Reading an antibody interface on a DUF3024 family protein, one variant at a time

Near the very end of this target's chain sits a tryptophan, a broad, flat, greasy side chain exposed enough for an antibody to lean on. The target is a DUF3024 family protein, and the binder is an antibody Fv, one heavy and one light variable domain. Everything said here about structure and binding is computed, not measured, and whether any of these designs really binds is unknown.

Target sequence: MAATGLPELDVARVVKYCASRVPDRLRHEIRVECDIAPRHVTICECRPPWREDLGPEWTRFPIARLYYTKKTGLWTLYWRDRHLKFHRYQFLDPSPHIQDLLDHIESSGDPIFWG

Starting heavy and light chains: VH: QVQLVQSGAEVKKPGASVKVSCKASGFTISSSYIHWVRQAPGQRLEWMGWISVKIGITIYDAKFQGRVTITRDTSASTAYMELSSLRSEDTAVYYCARLNKEANALDVWGQGTLVTVSS VL: DIVMTQSPDSLAVSLGERATINCKSSQSISASKLASLRLAWYQQKPGQPPKLLIYWIFTRASGVPDRFSGSGSGTDFTLTISSLQAEDVAVYYCKQNLYGFTFGGGTKVEIK

In silico complex, binder last:
Amino acid sequence: MAATGLPELDVARVVKYCASRVPDRLRHEIRVECDIAPRHVTICECRPPWREDLGPEWTRFPIARLYYTKKTGLWTLYWRDRHLKFHRYQFLDPSPHIQDLLDHIESSGDPIFWG
Amino acid sequence: QVQLVQSGAEVKKPGASVKVSCKASGFTISSSYIHWVRQAPGQRLEWMGWISVKIGITIYDAKFQGRVTITRDTSASTAYMELSSLRSEDTAVYYCARLNKEANALDVWGQGTLVTVSS
Amino acid sequence: DIVMTQSPDSLAVSLGERATINCKSSQSISASKLASLRLAWYQQKPGQPPKLLIYWIFTRASGVPDRFSGSGSGTDFTLTISSLQAEDVAVYYCKQNLYGFTFGGGTKVEIK
């Protein structure tokens, strides 16, 4: 549902980022997708169902969360620990530009996101 | 044409500092991450750090933490690397390089700047 | 910190023959875990800056001839030059950027 209250262009940037993370030849066994919620977008690692006879749903494992604060217009980056709890990423200040967060997730070399 | 052009060779004494410039042309530097990599004579490439030109955040390798400062001047389309408290083992060619965000790899390299540290 | 170990340190290969360069990481950087493939190869010819050759383990950068290919997963990665040409005399470096940024020690390729 597009009526989340999130900036539509920013959400589109996250969707584009996720779609480009996996080379085409690997997309049948792993994908990166995002989950859109009223106040955040969650980047997920997705894998095909472990038994095909149980349905077509892929598993979705959260790896990062982009939280939007309407009062400030700022996006805040969260990372997920091994106990599935999200924590504010303290090395990047909140930003009005979601691309700053995506660039940091991709390019910082911090294993917390992809490790 | 996309390129990075670095300042010329430098000769320095131990204890001095050096500041190398890296000027971009043919692309918008403000959307880029600029990395600095050095190579001592006959040695491997050694990563030093990067700057997000847009937001000014830097990350440095632990080996250089406290001695290296990476900065930028967006209006001049230029990044800078300053290394202080120079020693003879800092003699190297210093490269700047642009990160290609789609490839997550360094796709444009400067020509290199030889810094010689000798007494 | 992650260590990238290349082998051999140098190799001599006859023109037109296959050259194989190995790179081993101290920790896994397999794409199967994270979808993002954070292993690249660089070529450095004498007196020149490095040049991006392969990224995402196996994707050739623009303008790189088909004779260059990359493969590997987990901790073991390979750069292959299927038919060595004179212009391929260079030092080849692998680089990872999943755990910081680390270059391998380099492999010097020469004509036998």

Residues are numbered sequentially along each chain, not by an antibody scheme. The tryptophan is W114 of the target, and in the starting model light L34, S36, R38 and L98 all pack against it. Beside it runs a helical stretch rich in acids: D100, D103 and E106. Heavy K54 pairs with D100, heavy K101 with D103, and light R38 with E106, while heavy N104 also hydrogen-bonds to E106. On the far side, light W56 and F58 cover target P23 and R25. The site therefore offers both greasy and charged patches. Each variant below is compared with the baseline, meaning the best design so far.

The first variant carries heavy K54F and light N97T/L98T/F101A. Heavy K54, in CDR-H2, packs on target D100 and forms a salt bridge with it. The other three sit in CDR-L3: N97 only grazes G109, L98 packs on W114, and F101 lies against S108 and G109. The variant is predicted to bind far more weakly, so the baseline stands. The model finds no dependable placement for it, so no new contacts can be read. One likely factor is that phenylalanine has no charge to offer D100, though four replacements share the result.

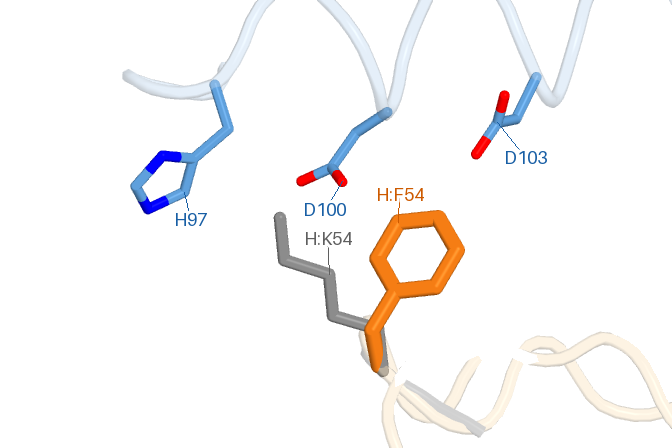
Heavy K54F laid onto the earlier design's pose, with the old side chain in gray, the new one in orange and target residues H97, D100 and D103 in blue. Throughout, dashed lines are the polar contacts of just the one model drawn; the text counts only contacts that most of the models share.

Next come heavy I55M, beside K54 in CDR-H2, and light F58L in CDR-L2. Heavy I55 packs on target D100, and light F58 packs on R25. The prediction is again far weaker binding, and the baseline is unchanged. The binder's placement is too uncertain to show what the new side chains do. Both replacements swap one greasy residue for another, and the contacts don't explain so large a drop.

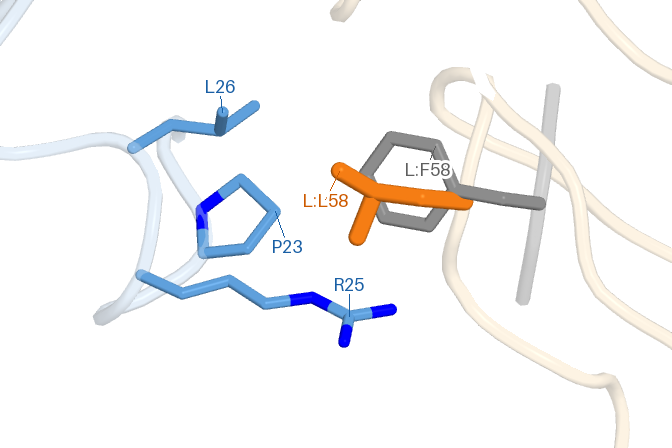
Close-up of light F58L with target residues P23, R25 and L26.

Another variant rebuilds much of CDR-L1 with light L34Y/S36T/R38S and repeats F58L in CDR-L2. L34 and S36 both pack on target W114. R38 does too, while also forming a salt bridge with E106 and a hydrogen bond to its backbone. Binding is expected to be much weaker, and the baseline stays. No trustworthy pose emerges. Serine cannot supply the positive charge that faces E106, which probably contributes, but the four changes cannot be separated.

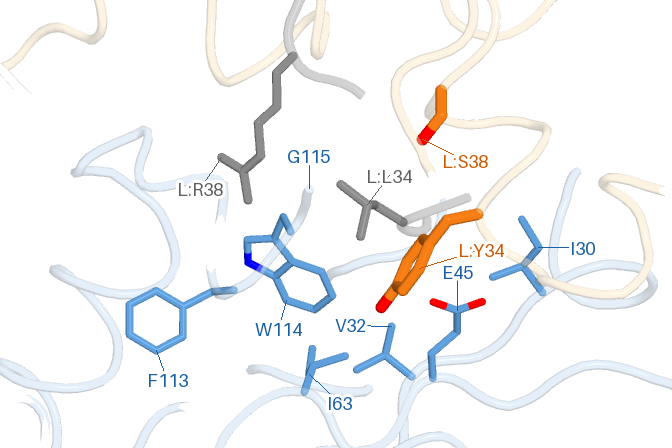
Close-up of light L34Y and R38S with target residues I30, V32, E45, I63, F113, W114 and G115.

Light W56N/F58W/F101Q changes two CDR-L2 residues and one in CDR-L3. W56 packs on target P23, F58 on R25, and F101 on S108 and G109. This variant, too, falls far behind the baseline in predicted binding and is not carried forward. Its interface cannot be resolved with any confidence. Asparagine is smaller and more polar than tryptophan, so it may cover P23 poorly. The shares of the other two changes remain unknown.

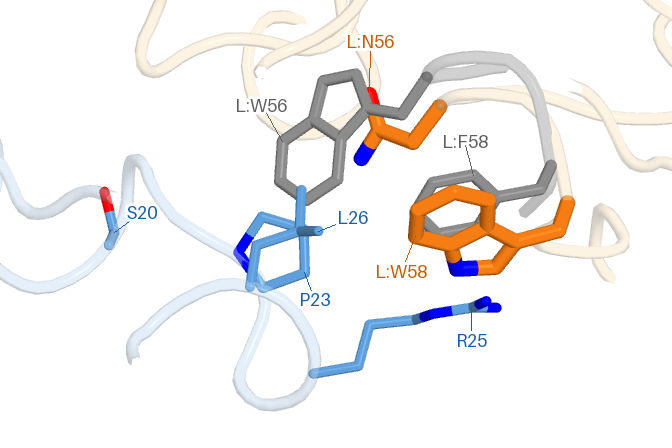
Close-up of light F58W and W56N with target residues S20, P23, R25 and L26.

Light A35I/F101L touches two places. A35, in CDR-L1, packs on target I30, and F101 in CDR-L3 rests on S108 and G109. Here the computed binding is far weaker, leaving the baseline as it was. The model offers no reliable pose to compare. Isoleucine is bulkier than alanine and may crowd the space near I30, but F101L changes at the same time, so this is only a possibility.

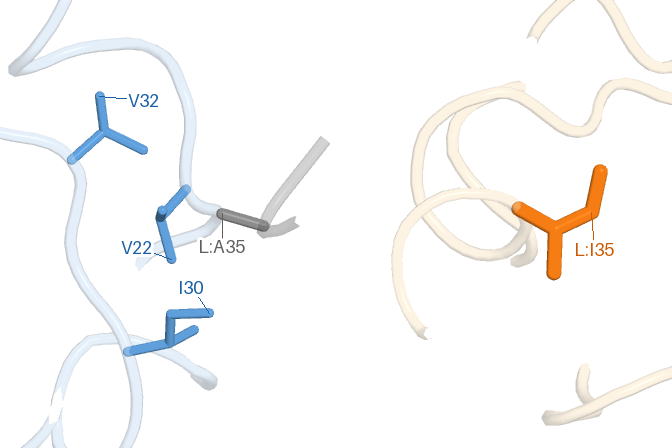
Light A35I laid onto the earlier design's pose, with target residues V22, I30 and V32.

Heavy K101E sits in CDR-H3 and is paired with light F101D. Heavy K101 packs on target D103 and forms a salt bridge with it; light F101 has the same contacts with S108 and G109 as before. The variant is predicted to bind far more weakly, and the baseline holds. With no settled placement, the new contacts stay unknown. Glutamate would set a negative charge against the negative D103, a likely source of repulsion, although F101D may matter as well.

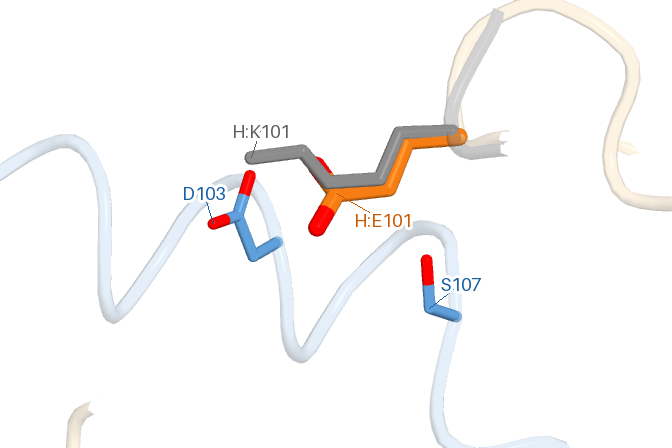
Heavy K101E laid onto the earlier design's pose, with target residues D103 and S107.

The next variant joins heavy N104R with light R38S/L98F/F101Y. Heavy N104, in CDR-H3, hydrogen-bonds to target E106 through both its side chain and its backbone. Light R38 bridges to E106 and packs on W114, L98 packs on W114, and F101 covers S108 and G109. Predicted binding drops by a wide margin, so none of the four is kept. The model again commits to no pose. As in the earlier R38S variant, losing the positive charge near E106 is a plausible contributor, not an isolated cause.

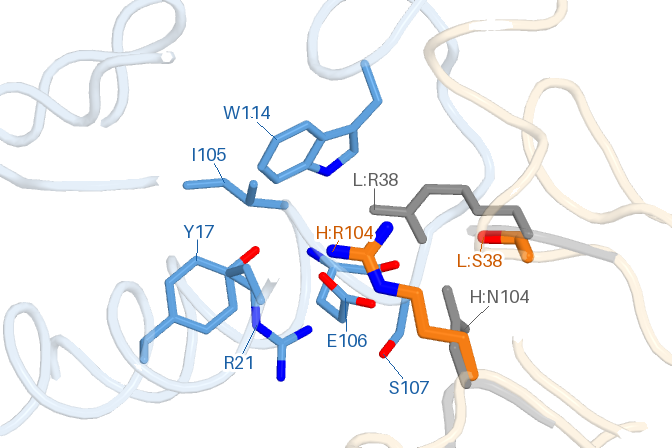
Heavy N104R and light R38S laid onto the earlier design's pose, with target residues Y17, R21, I105, E106, S107 and W114.

Heavy K54R/I57L makes two changes in CDR-H2. K54 packs on target D100 and pairs with its charge, while I57 packs on L92. This variant is predicted to bind more tightly than the baseline and replaces it. R54 keeps the salt bridge with D100 and adds packing and a hydrogen bond at H97, while L57 makes only light contact with F91 and H104. Elsewhere, light S32 gains a hydrogen bond to E45 and light K33 a salt bridge with E29, though A35 loses its packing on I30. Arginine's longer, still positive side chain may help here, but I57L arrives with it.

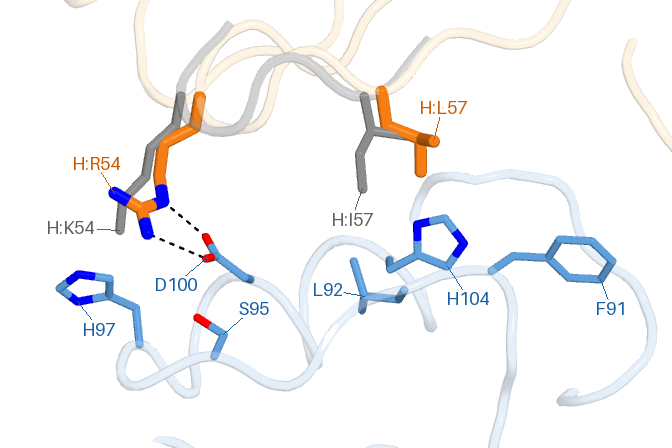
Close-up of heavy K54R and I57L with target residues F91, L92, S95, H97, D100 and H104.

On this new baseline, heavy R54H is combined with light R38K/F58S/Y99Q. R54 holds target H97 and D100, R38 pairs with E106 and packs on W114, F58 covers P23, R25 and L26, and Y99 in CDR-L3 packs on P111. The model expects far weaker binding, and the baseline remains. This time a pose is visible, but a different one: H54 packs on I30, K38 pairs with D110, and S58 and Q99 have no steady contact. Histidine is a less dependable positive charge than arginine, which may weaken the hold on D100. The shifted pose prevents a finer reading.

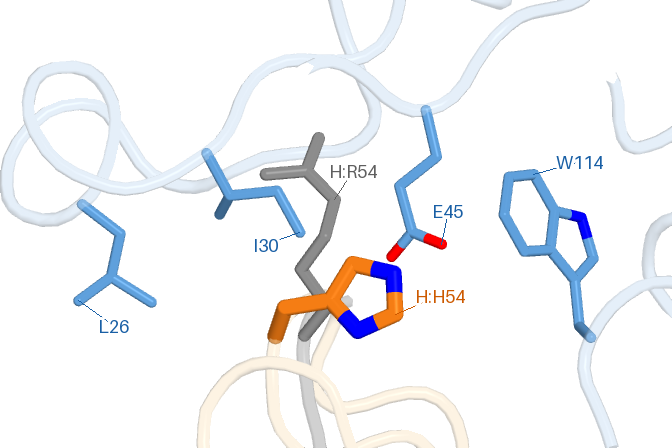
Close-up of heavy R54H, with the old binder laid onto the new pose and target residues L26, I30, E45 and W114.

Light S32H/F101L pairs a CDR-L1 change with one in CDR-L3. S32 hydrogen-bonds to target E45, and F101 packs on S108 and G109. Predicted binding is far weaker, and the baseline keeps its place. The model gives no clear view of the new side chains. Histidine is much larger than serine and may not fit the small space beside E45. F101L is present as well, so neither change can be blamed alone.

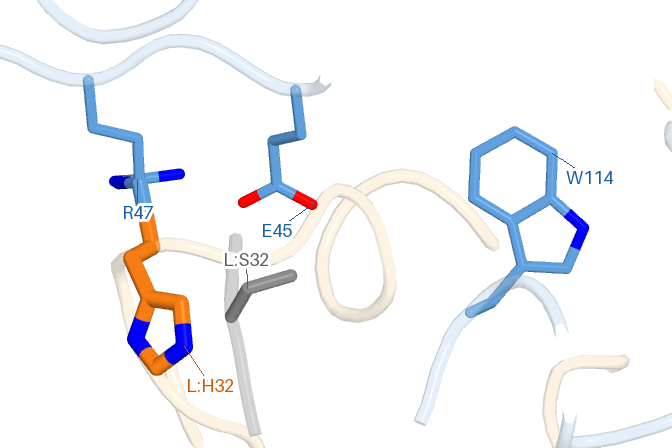
Close-up of light S32H with target residues E45, R47 and W114.

In light L34N/G100L, L34 of CDR-L1 packs on target I30, V32, E45 and W114, while G100 of CDR-L3 shares a backbone-to-backbone hydrogen bond with G109. The outcome is much weaker computed binding, with no change to the baseline. Nothing firm can be said about the new contacts. Asparagine is polar where leucine meets mostly greasy neighbors, a likely mismatch, though G100L could be equally costly.

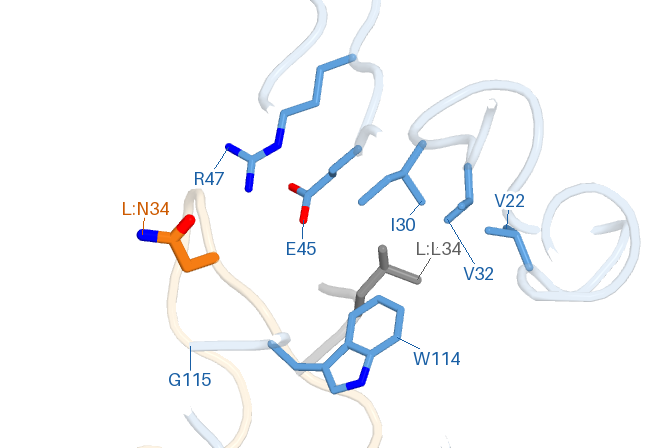
Light L34N laid onto the earlier design's pose, with target residues V22, I30, V32, E45, R47, W114 and G115.

Four replacements come together in heavy Y33F/L57Y/K101Y and light G100D. Heavy Y33, in CDR-H1, hydrogen-bonds to target H104 and packs on S107; L57 barely reaches F91 and H104; K101 pairs with D103; and light G100 keeps its backbone bond to G109. This variant is predicted to bind far more weakly and is set aside. Its placement is unreliable. Tyrosine lacks the positive charge that lysine offers D103, which may be part of the reason, as with K101E.

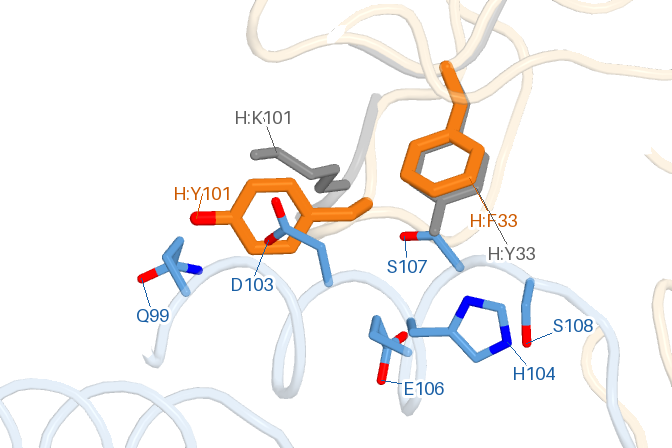
Heavy K101Y and Y33F laid onto the earlier design's pose, with target residues Q99, D103, H104, E106, S107 and S108.

Heavy Y33F returns, now with light K33R/F58D. Heavy Y33 has the contacts just described. Light K33, in CDR-L1, packs on target E29 and I30 and bridges to E29, and F58 packs on P23, R25 and L26. Tighter binding is predicted, and this variant becomes the baseline. F33 packs on D103, R33 moves its salt bridge to E45 and hydrogen-bonds to the backbone of F113 and G115, and D58 pairs with R25. There are costs: heavy E102 loses its bridge to R21, light S32 its bond to E45, and R33 lies near the like-charged R80. Opposite charges at D58 and R25 probably help, but the gain belongs to the set.

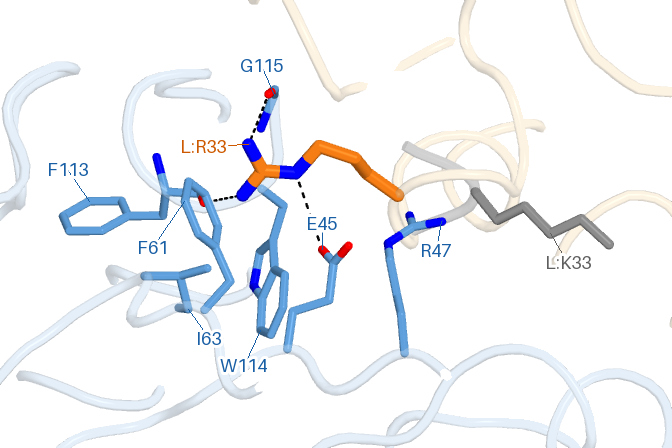
Close-up of light K33R with target residues E45, R47, F61, I63, F113, W114 and G115.

Heavy L99F, in CDR-H3, joins light A31K/L98V/Y99S. Heavy L99 packs on target S107, light A31 barely meets R47, L98 packs on W114 and G115, and Y99 packs on P111. The model favors this variant over the baseline, predicting tighter binding, and it takes over. F99 and S99 keep their partners, V98 touches its surroundings only lightly, and K31 packs on G115 and shares a backbone-to-backbone hydrogen bond with it. The E102 bridge to R21 and the S32 bond to E45 return. These recovered polar contacts may account for some of the gain; no single replacement can be credited.

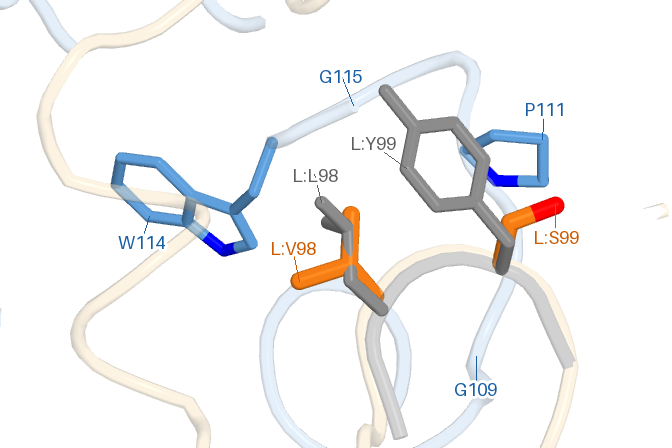
Close-up of light L98V and Y99S with target residues G109, P111, W114 and G115.

Heavy F99R is tried with light R38V/V98H. Heavy F99 packs on target S107, light R38 pairs with E106 and packs on W114 despite lying near the like-charged R21, and V98 has only loose contacts around W114. The variant is predicted to bind far more weakly, and the baseline stays. No confident interface can be read. Valine removes the charge that answers E106, a likely loss that agrees with the other changes at this position, but it is not tested alone.

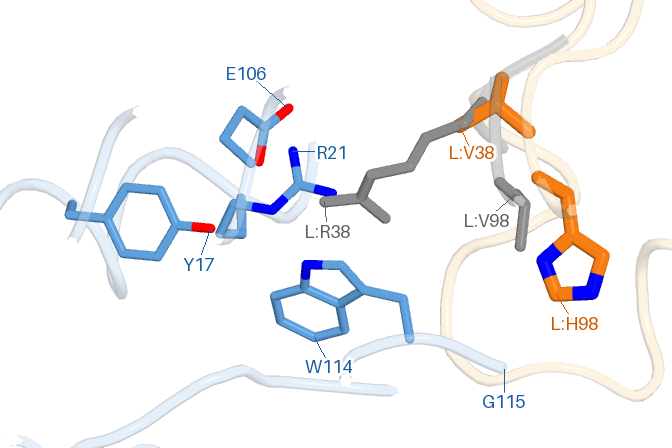
Close-up of light V98H and R38V with target residues Y17, R21, E106, W114 and G115.

The best design is therefore the one carrying heavy Y33F/K54R/I57L/L99F and light A31K/K33R/F58D/L98V/Y99S. It is predicted to bind far more tightly than the start, with a confidently modelled interface.

Final heavy and light chains: VH: QVQLVQSGAEVKKPGASVKVSCKASGFTISSSFIHWVRQAPGQRLEWMGWISVRIGLTIYDAKFQGRVTITRDTSASTAYMELSSLRSEDTAVYYCARFNKEANALDVWGQGTLVTVSS VL: DIVMTQSPDSLAVSLGERATINCKSSQSISKSRLASLRLAWYQQKPGQPPKLLIYWIDTRASGVPDRFSGSGSGTDFTLTISSLQAEDVAVYYCKQNVSGFTFGGGTKVEIK

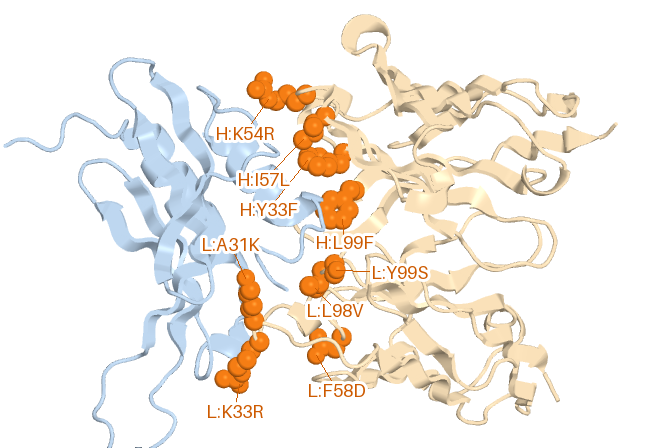
The whole final complex, with the target in pale blue, the binder in pale orange and the side chains that differ from the start as orange spheres.

What does this target want from a binder? Above all, the predictions favor positive charge facing its acidic helical stretch. Heavy 54 suits arginine opposite D100; phenylalanine and histidine there appear only in much weaker variants. Heavy K101 is best kept opposite D103, since the variants with glutamate or tyrosine fall far back. Light R38 is best kept near E106, where serine, lysine and valine all come with large predicted losses. Heavy N104 also serves E106, and its one replacement, arginine, fares poorly in company.

Around the target's own arginines, the preference reverses. Light D58 pairs with R25 and heavy E102 with R21. At light 58, leucine, tryptophan and serine appear only in weaker variants. Light 33 takes arginine well, within reach of E29 and E45, and small S32 beside it can bond to E45.

Near W114, the predictions favor a greasy residue at light 34, where leucine outlasts tyrosine and asparagine. Light 98 accepts valine, while threonine, phenylalanine and histidine all sit in weaker variants. Serine is accepted at light 99 against P111. Light G100 is worth keeping for its backbone bond to G109, and light F101 for its packing on S108 and G109: every variant that changes either one is much weaker, though always with other changes present. Heavy 99 suits phenylalanine better than arginine, while phenylalanine at heavy 33 appears in both a stronger and a weaker variant, so it looks tolerated rather than decisive.

The things to avoid are acids facing D103, lost positive charge near D100 or E106, and polar replacements in the greasy pocket around light L34. Because every variant combines replacements, these are leanings, and single changes would be the clearest way to test them.